Mutations in a nanobody designed against HisH

The target was imidazole glycerol phosphate synthase subunit HisH from an Actinomycetes bacterium.

Target sequence: MVKLIEIIDLEVCNVVSISNMFENLGFETRIVKSPGDLANGKKLILPGVGTFEPASRKLFELGWGDYLRSNKEDFELMGICIGMHLLGHGSDEGSGMGLGFIDATAKLIETKSASVPHVGWEELEIVKSNRTLDSSVFNKFYFSHSYYMSCDDKTDIDAVFHYGGDKFPAVISKGNIIGVQFHPEKSHRYGARLLESFASFNV

Starting nanobody, numbered sequentially along the chain: QVQLQESGGGLVQAGGSLRLSCVASGRLSDSHQMVWFRQAPGKERKFVAAIFDKYTSYAESVKGRFTISRDNAKNTVHLQMNSLKPEDTAVYYCHSYNYSDGQHYWGKGTQVTVSS

A model of the two together, with the target as the first chain:
């Protein structure tokens, strides 16, 4: 049984930290720049940092847009931070099309009582069962972002965080697609547990 | 500078159709992303449909009913809206982004009202 995790490199962020965390957990990883580089394409990570536009541009230029849309039922996919935003339609941050897997658009955090960007550790409030997220343990993760996913269908939201007196999506999902706003690769043992749970499902 | 003007809105009965147009004063090309948003009174602005190069995307609530298309020769983007429902009632806005220069442009909106 091969536990292979394939990490999509959009050339907009350093993917090594994510690869290292999976390997420290005992999973084999491949960093892939285009669909042609995939070994089995069953467990995919879509990471991203910075801004939405460059990530969106690379997603479509490198052929991932066509591949992921055409083969949606054939893989488990986790989008991390900007990669979470790519699961939706787009972002108010700027231009760029998402994959359209989740009916959501990224919007600027507007809160009366707290700073933007949101940077720091937050405990999650789990609002719907998710096989990647264990509700019986402490769930605290590192966030660094200015935009959040505004979901049109609230049943797509699995967990929220509280910030500035408001609630914002932390984890969203639909079918085999999951998005996380936080950075599991920077969230120590809490992030490792989440990534291990994602990696342990078979497609 | 690109200016965008929406047209084609109006009053229509549920089940009917409308075709919205967004005409740009400047040249549109395949490097431009064009997006339709809508906003009902007292609600947040919501994504409807987008077109960039050969790629299109639709909000779940409009898939199969709405079709976005572009005619670069006429500097126009269209939104064909079929099987309209009262919940489609909103002001519809056209938005343009050009990847080559990073500029964003918004139209002033056109009202669509769907009676039950």
């Amino acid at each position: 049984m091969v536990k292979l995790i394939e990490i999509i490199d959009l050339e907009v962020c350093n993917v090594v930290s994510i690869s290292n965390m999976f390997e420290n957990l005992g999973f084999e990883t491949r960093i892939v720049k285009s669909p042609g580089d995939l070994a089995n394409g069953k467990k995919l990570i879509l990471p991203g940092v910075g801004t939405f536009e460059p990530a969106s541009r690379k997603l479509f230029e490198l052929g991932w847009g066509d591949y992921l849309r055409s083969n949606k039922e054939d893989f488990e996919l986790m989008g991390i931070c900007i990669g979470m935003h790519l699961l939706g339609h787009g972002s108010d941050e700027g231009s760029g099309m998402g994959l359209g897997f989740i009916d959501a658009t990224a919007k600027l955090i507007e809160t009366k009582s707290a700073s933007v960007p949101h940077v720091g550790w937050e405990e999650l409030e789990i609002v719907k069962s998710n096989r990647t997220l264990d509700s019986s343990v402490f769930n605290k993760f590192y966030f660094s972002h200015s935009y959040y996913m505004s979901c049109d269908d609230k049943t797509d939201i699995d967990a929220v965080f509280h910030y500035g007196g408001d609630k914002f999506p932390a984890v969203i999902s639909k079918g085999n697609i999951i998005g996380v706003q936080f950075h599991p690769e920077k969230s120590h043992r809490y992030g490792a547990r989440l990534l291990e749970s994602f990696a342990s499902f078979n497609v | 500078q690109v200016q965008l003007q929406e047209s084609g809105g109006g009053l229509v009965q549920a089940g009917g159709s409308l075709r919205l147009s967004c005409v740009a004063s400047g040249r549109l090309s395949d490097s431009h992303q064009m997006v339709w948003f809508r906003q009902a009174p007292g609600k947040e602005r919501k994504f409807v449909a987008a077109i960039f190069d050969k790629y299109t995307s639709y909000a779940e609530s409009v898939k199969g009913r709405f079709t976005i298309s572009r005619d670069n020769a006429k500097n126009t983007v269209h939104l064909q809206m079929n099987s309209l429902k009262p919940e489609d009632t909103a002001v519809y806005y056209c938005h343009s982004y050009n990847y080559s220069d990073g500029q964003h442009y918004w139209g002033k909106g056109t009202q669509v009202t769907v009676s039950s």

All structures and binding changes were predicted by computation, not measured.

(1) Q33→E/Y55→N. Binder Q33 (CDR1) hydrogen-bonded to the backbone of target G96, while Y55 (CDR2) lay against target F60 and hydrogen-bonded to D66. Predicted binding fell sharply relative to the starting design, which remained the reference. The mutant could not be placed reliably. Losing the aromatic ring may have mattered, but the two mutations were not separated.

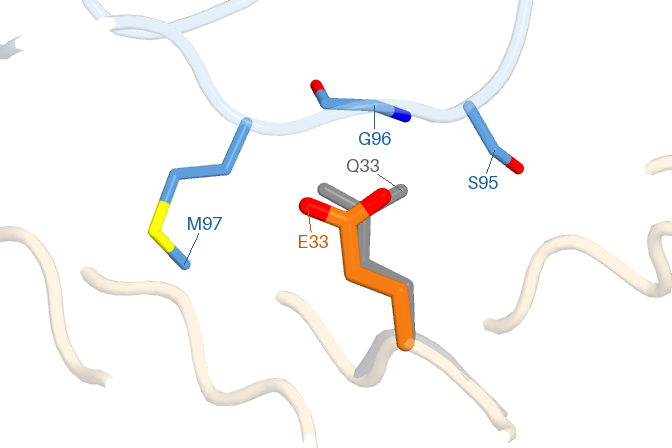
Q33→E near target S95, G96 and M97, with the old side chain gray, the new one orange and target residues blue. Here and below, any dashes link polar atoms that lie close in one sampled model; some don't hold up in repeat predictions, and the text doesn't count them.

(2) S57→N/Y58→V. In CDR2, S57 hydrogen-bonded to target H89, which Y58 only grazed. The pair was predicted to enhance binding and became the reference. N57 hydrogen-bonded to target R69 and the G98 backbone and rested against M97, while V58 stayed peripheral. The longer amide, both donor and acceptor, probably helped, although it was not tested alone.

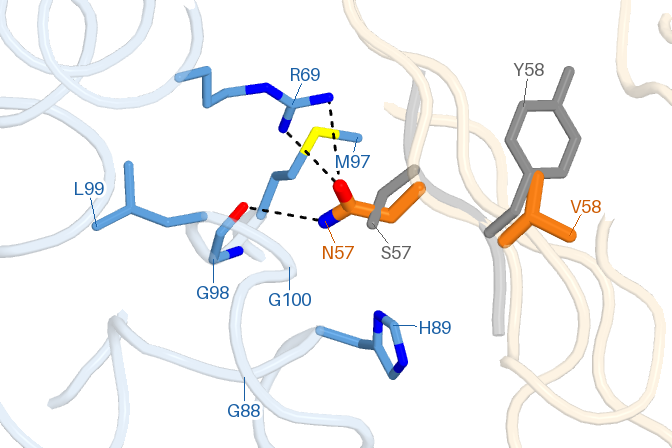
S57→N/Y58→V with target R69, H89, M97 and G98.

(3) Q33→E/N57→L. Binder Q33 bonded to the backbone of target G96 and M97, and N57 linked target R69 and G98. This mutant was classified as reducing predicted affinity and was dropped. E33 kept only the G96 bond. L57 fitted against target H89, M97 and G100 without hydrogen bonding, and binder Y97 lost target E53. Nonpolar contact may have been a poor substitute for the amide.

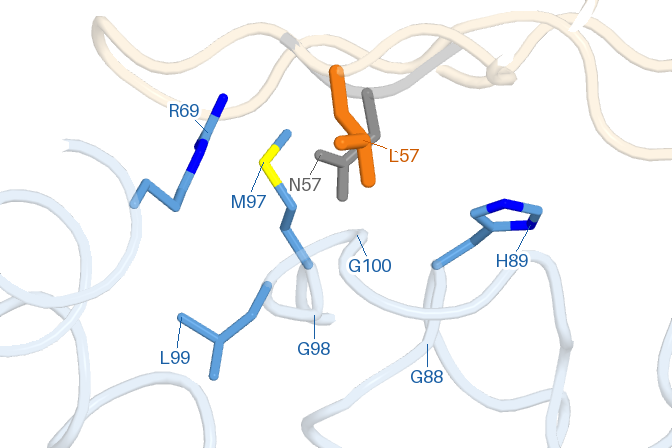
N57→L with target R69, H89, M97 and G100.

(4) N57→S/Y99→H. Binder N57 bonded to target R69 and G98, and Y99 (CDR3) leaned on target R57. The computed binding call was a large loss, and the reference stood. No dependable binding mode emerged, so neither shorter side chain could be singled out.

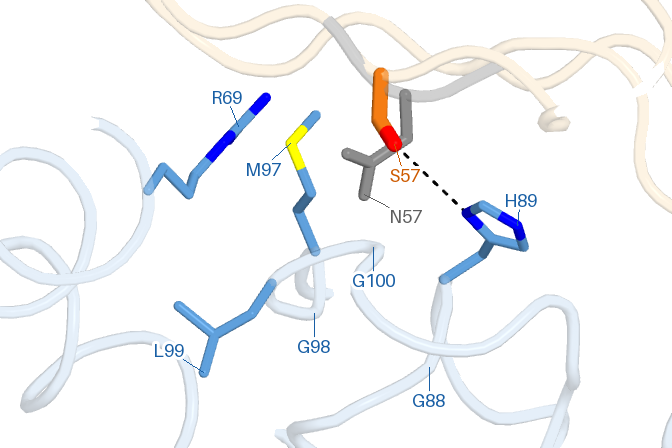
N57→S with target R69, H89, M97 and G98.

(5) Y99→Q. The binder's tyrosine lay against target R57. The predicted effect on binding was favorable, and the mutant became the reference. Q99 hydrogen-bonded to the side chain and backbone of target S95. Binder H104 and K46 reached target D92 and D152, respectively, while the salt bridge from binder E44 to target K107 was among the contacts lost. The gain may have reflected this wider rearrangement as well as the new amide.

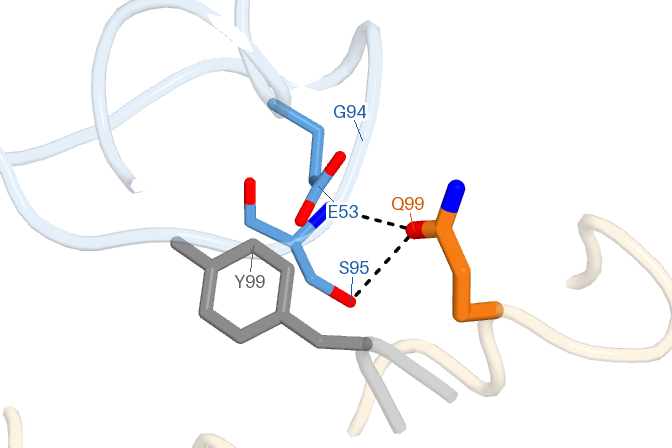
Y99→Q with target E53, G94 and S95.

(6) K54→H/Y55→I. Binder K54 formed a salt bridge with target D66, and Y55 bonded to the same aspartate while contacting F60 and M97. Predicted affinity was greatly reduced, and the pair was discarded. H54 made no stable contact, and I55 retained only F60 and M97. Removing both partners of D66 was a plausible cause.

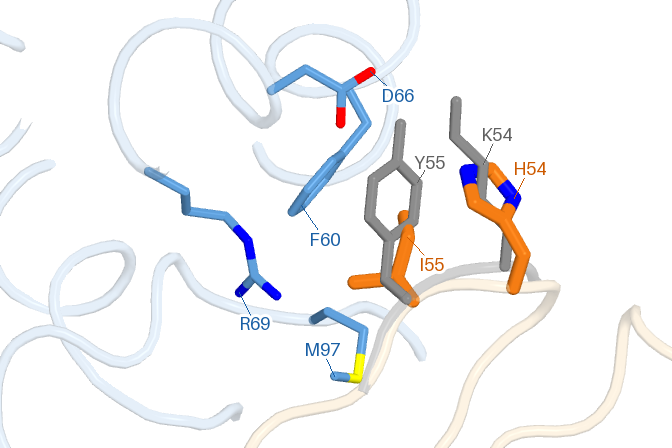
K54→H/Y55→I with target F60, D66, R69 and M97.

(7) K54→E/N57→D. Binder K54 paired with target D66, and N57 bonded to target R69 and G98. Modelled binding dropped far below the reference, which was retained. The complex was too uncertain to interpret. E54 might have repelled D66, and aspartate would lack the hydrogen-bond donor of asparagine.

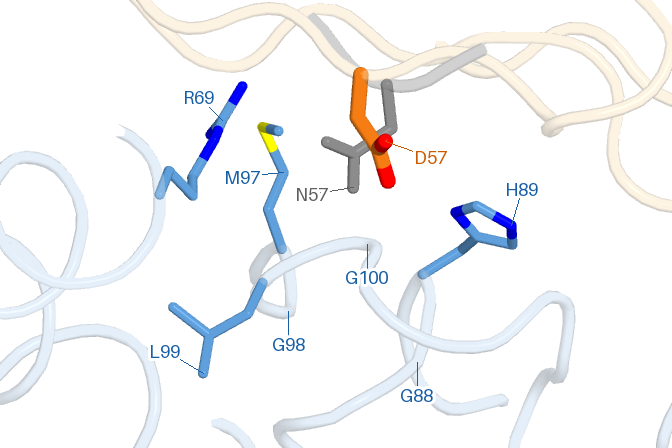
N57→D with target R69, H89, M97 and G98.

(8) Y55→M/N57→Y. Binder Y55 contacted target F60, D66 and M97, and N57 sat among target R69, M97 and G98. The mutations were predicted to reduce binding severely and were not kept. No reliable placement was found. Methionine offered no hydroxyl for D66, and tyrosine may have crowded the site of N57.

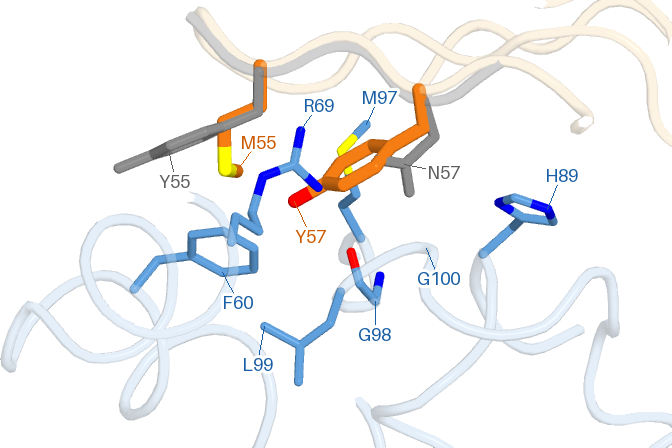
Y55→M/N57→Y with target F60, R69, H89 and M97.

(9) Y97→W. Binder Y97 (CDR3) rested on target G94 and S95. The mutant was classified as neutral for predicted affinity, so tyrosine stayed. W97 spread over target D92 through S95, suggesting that extra coverage of this polar loop was worth little.

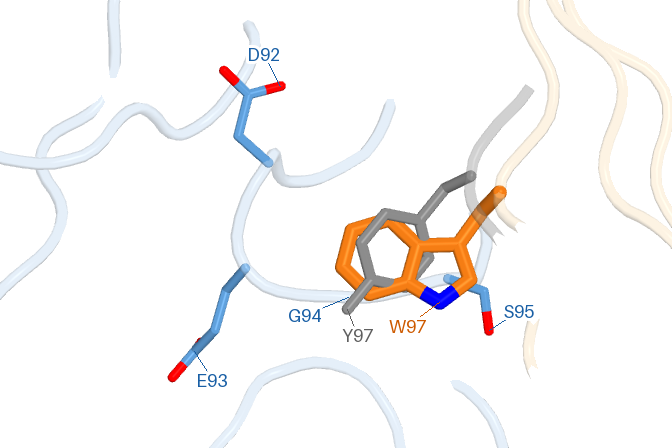
Y97→W with target D92, E93, G94 and S95.

(10) N57→S. The binder's asparagine bonded to target R69 and G98 and touched M97. The computed call was a large loss of binding, and N57 was kept. The binder shifted, and S57 only brushed target R69, H89, M97 and G100. This single mutation established the importance of N57 in the model, with serine probably too short to make the same bonds.

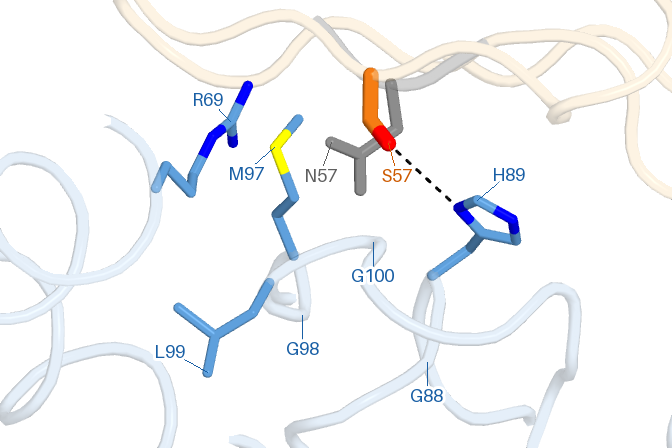
N57→S with target R69, H89, M97 and G100.

(11) Q33→E. Binder Q33 hydrogen-bonded to the backbone of target G96. The predicted effect on binding was neutral, and glutamine was retained. E33 preserved that bond, presumably because either side chain could accept it. This cast suspicion on the accompanying mutations in mutants 1 and 3, although their backgrounds differed.

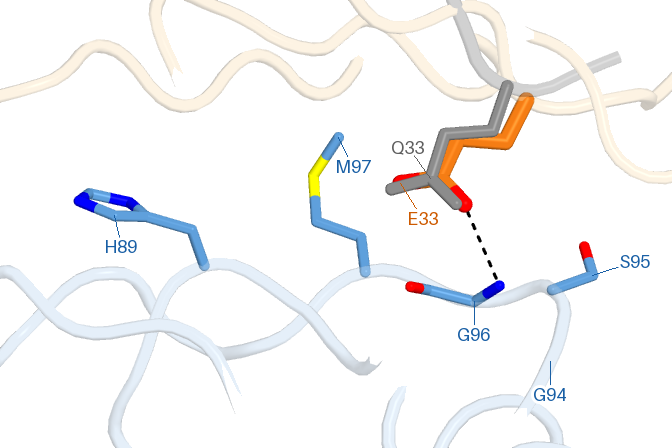
Q33→E with target G94, S95, G96 and M97.

(12) S29→T/V58→Y. Binder S29 (CDR1) had no persistent target contact, and V58 skimmed target H89 and D103. Predicted affinity improved, making this the reference. T29 remained out of contact and Y58 only grazed H89, so their own contacts did not explain the gain. It may have been indirect, since binder N57 gained a bond to the target H89 backbone and binder E60 a salt bridge to target K174.

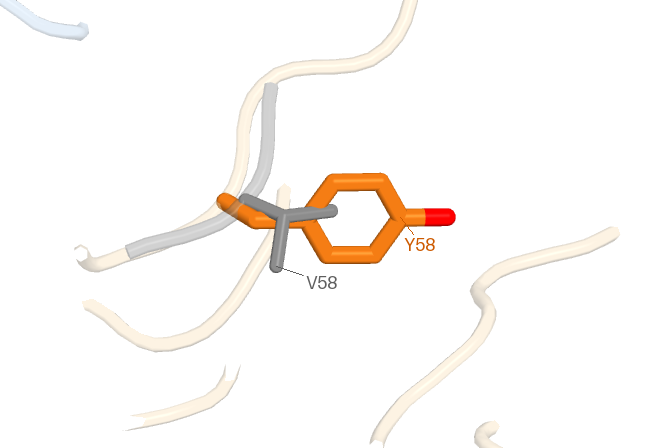
S29→T/V58→Y shown at position 58, with no target residue close enough to draw.

(13) Y97→S. The binder's ring lay on target G94 and S95. Modelled binding was about level with the reference, which stood. S97 hydrogen-bonded to target S95, while binder H104 lost target D92. Together with the tryptophan result, this suggested that size mattered little here.

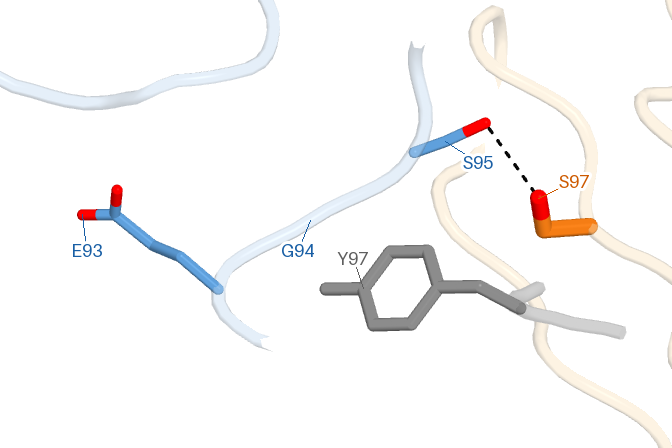
Y97→S with target E93, G94 and S95.

(14) Q99→Y. In this reference, binder Q99 made only faint contact with target E53 and S95. The mutation was predicted to enhance binding and was carried forward. Y99 lay against target S56, R57 and G96 and hydrogen-bonded to S56 and the M97 backbone. Binder F37 gained target D92 and G94, although binder Y55 and E60 lost their polar links to target D66 and K174. The reversal of mutant 5 suggested that the preference depended on background, with tyrosine now seated more fully than before.

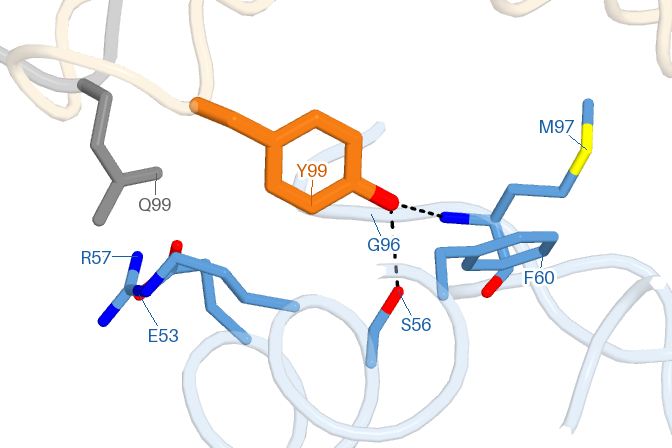
Q99→Y with target S56, R57, G96 and M97.

(15) N57→S/Y97→H. Binder N57 bonded to target R69 and the H89 and G98 backbone, while Y97 bonded to target E53 and touched S95 and G96. The mutant was classified as strongly reducing predicted affinity and was set aside. Its position on the target was uncertain. Given mutant 10, serine could have accounted for the loss, leaving the effect of H97 unknown.

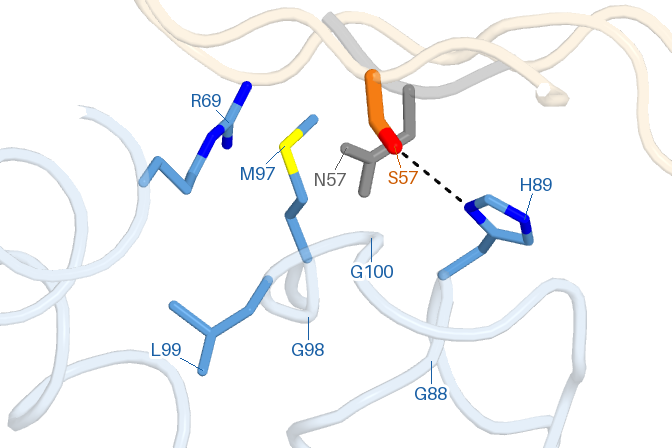
N57→S with target R69, H89, M97 and G98.

(16) Y58→H/Y99→E. Binder Y58 grazed target H89, and Y99 engaged target S56, R57, G96 and M97. The computed binding call was a large loss, leaving the reference in place. H58 remained peripheral. E99 bonded to target S95 instead, and binder F37 lost target D92 and G94. Giving up the ring contacts and placing an acid near target E53 may both have hurt, though a role for H58 was not excluded.

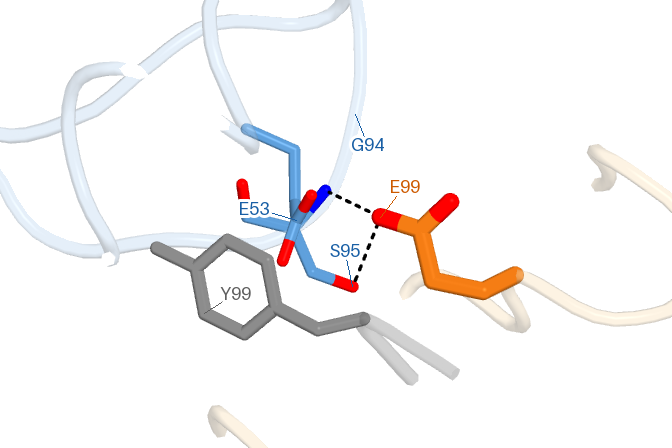
Y99→E with target E53, G94 and S95.

(17) T56→I. Binder T56 (CDR2) hydrogen-bonded to target R69 through its own backbone. The predicted effect on binding was neutral, and threonine stayed. I56 made the same bond, which probably explained the tolerance.

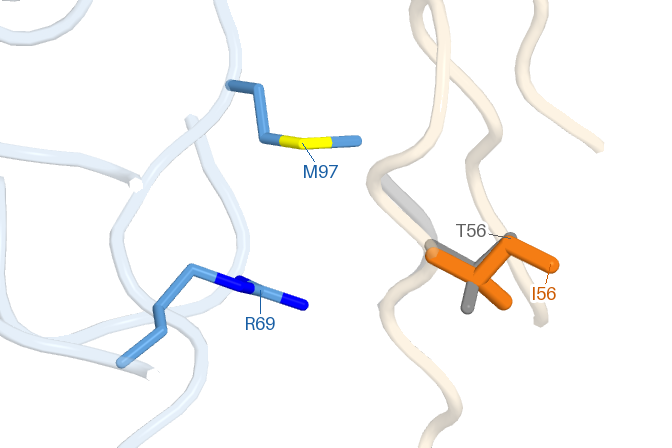
T56→I with target R69 and M97.

Mutant 14 was the best design overall, with a confidently modelled interface and much better predicted binding than the start. Because positions 58 and 99 had reverted, it differed only by S29→T/S57→N.

Final sequence: QVQLQESGGGLVQAGGSLRLSCVASGRLTDSHQMVWFRQAPGKERKFVAAIFDKYTNYAESVKGRFTISRDNAKNTVHLQMNSLKPEDTAVYYCHSYNYSDGQHYWGKGTQVTVSS

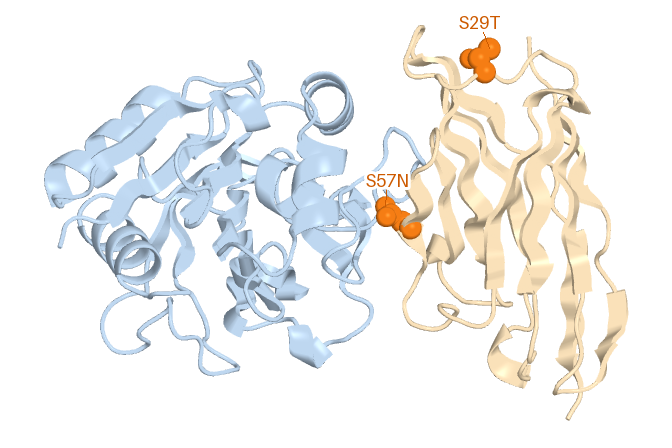
The final complex, with the target pale blue, the binder pale orange and side chains that differ from the start as orange spheres.

The predictions favored a binder that gripped the target loop from H89 to G98 and the neighboring helical residues. The clearest preference was asparagine at binder position 57, linking target R69 to the loop backbone. Serine was strongly disfavored there, and leucine, aspartate and tyrosine appeared only in pairs that lowered predicted binding.

The models also supported tyrosine at binder position 55, against target F60, D66, R69 and M97, and keeping K54 rather than an acid near D66, although neither position was changed alone. Binder position 99 favored tyrosine against target S56 and R57 in the final background and glutamine in an earlier one, while glutamate and histidine occurred only in unfavorable pairs. Binder positions 33, 56 and 97 tolerated the single substitutions tried without predicted gain. The unmutated framework completed the modelled interface, with F37 and F47 against the target loop and E44 and K46 forming salt bridges to target K107 and D152.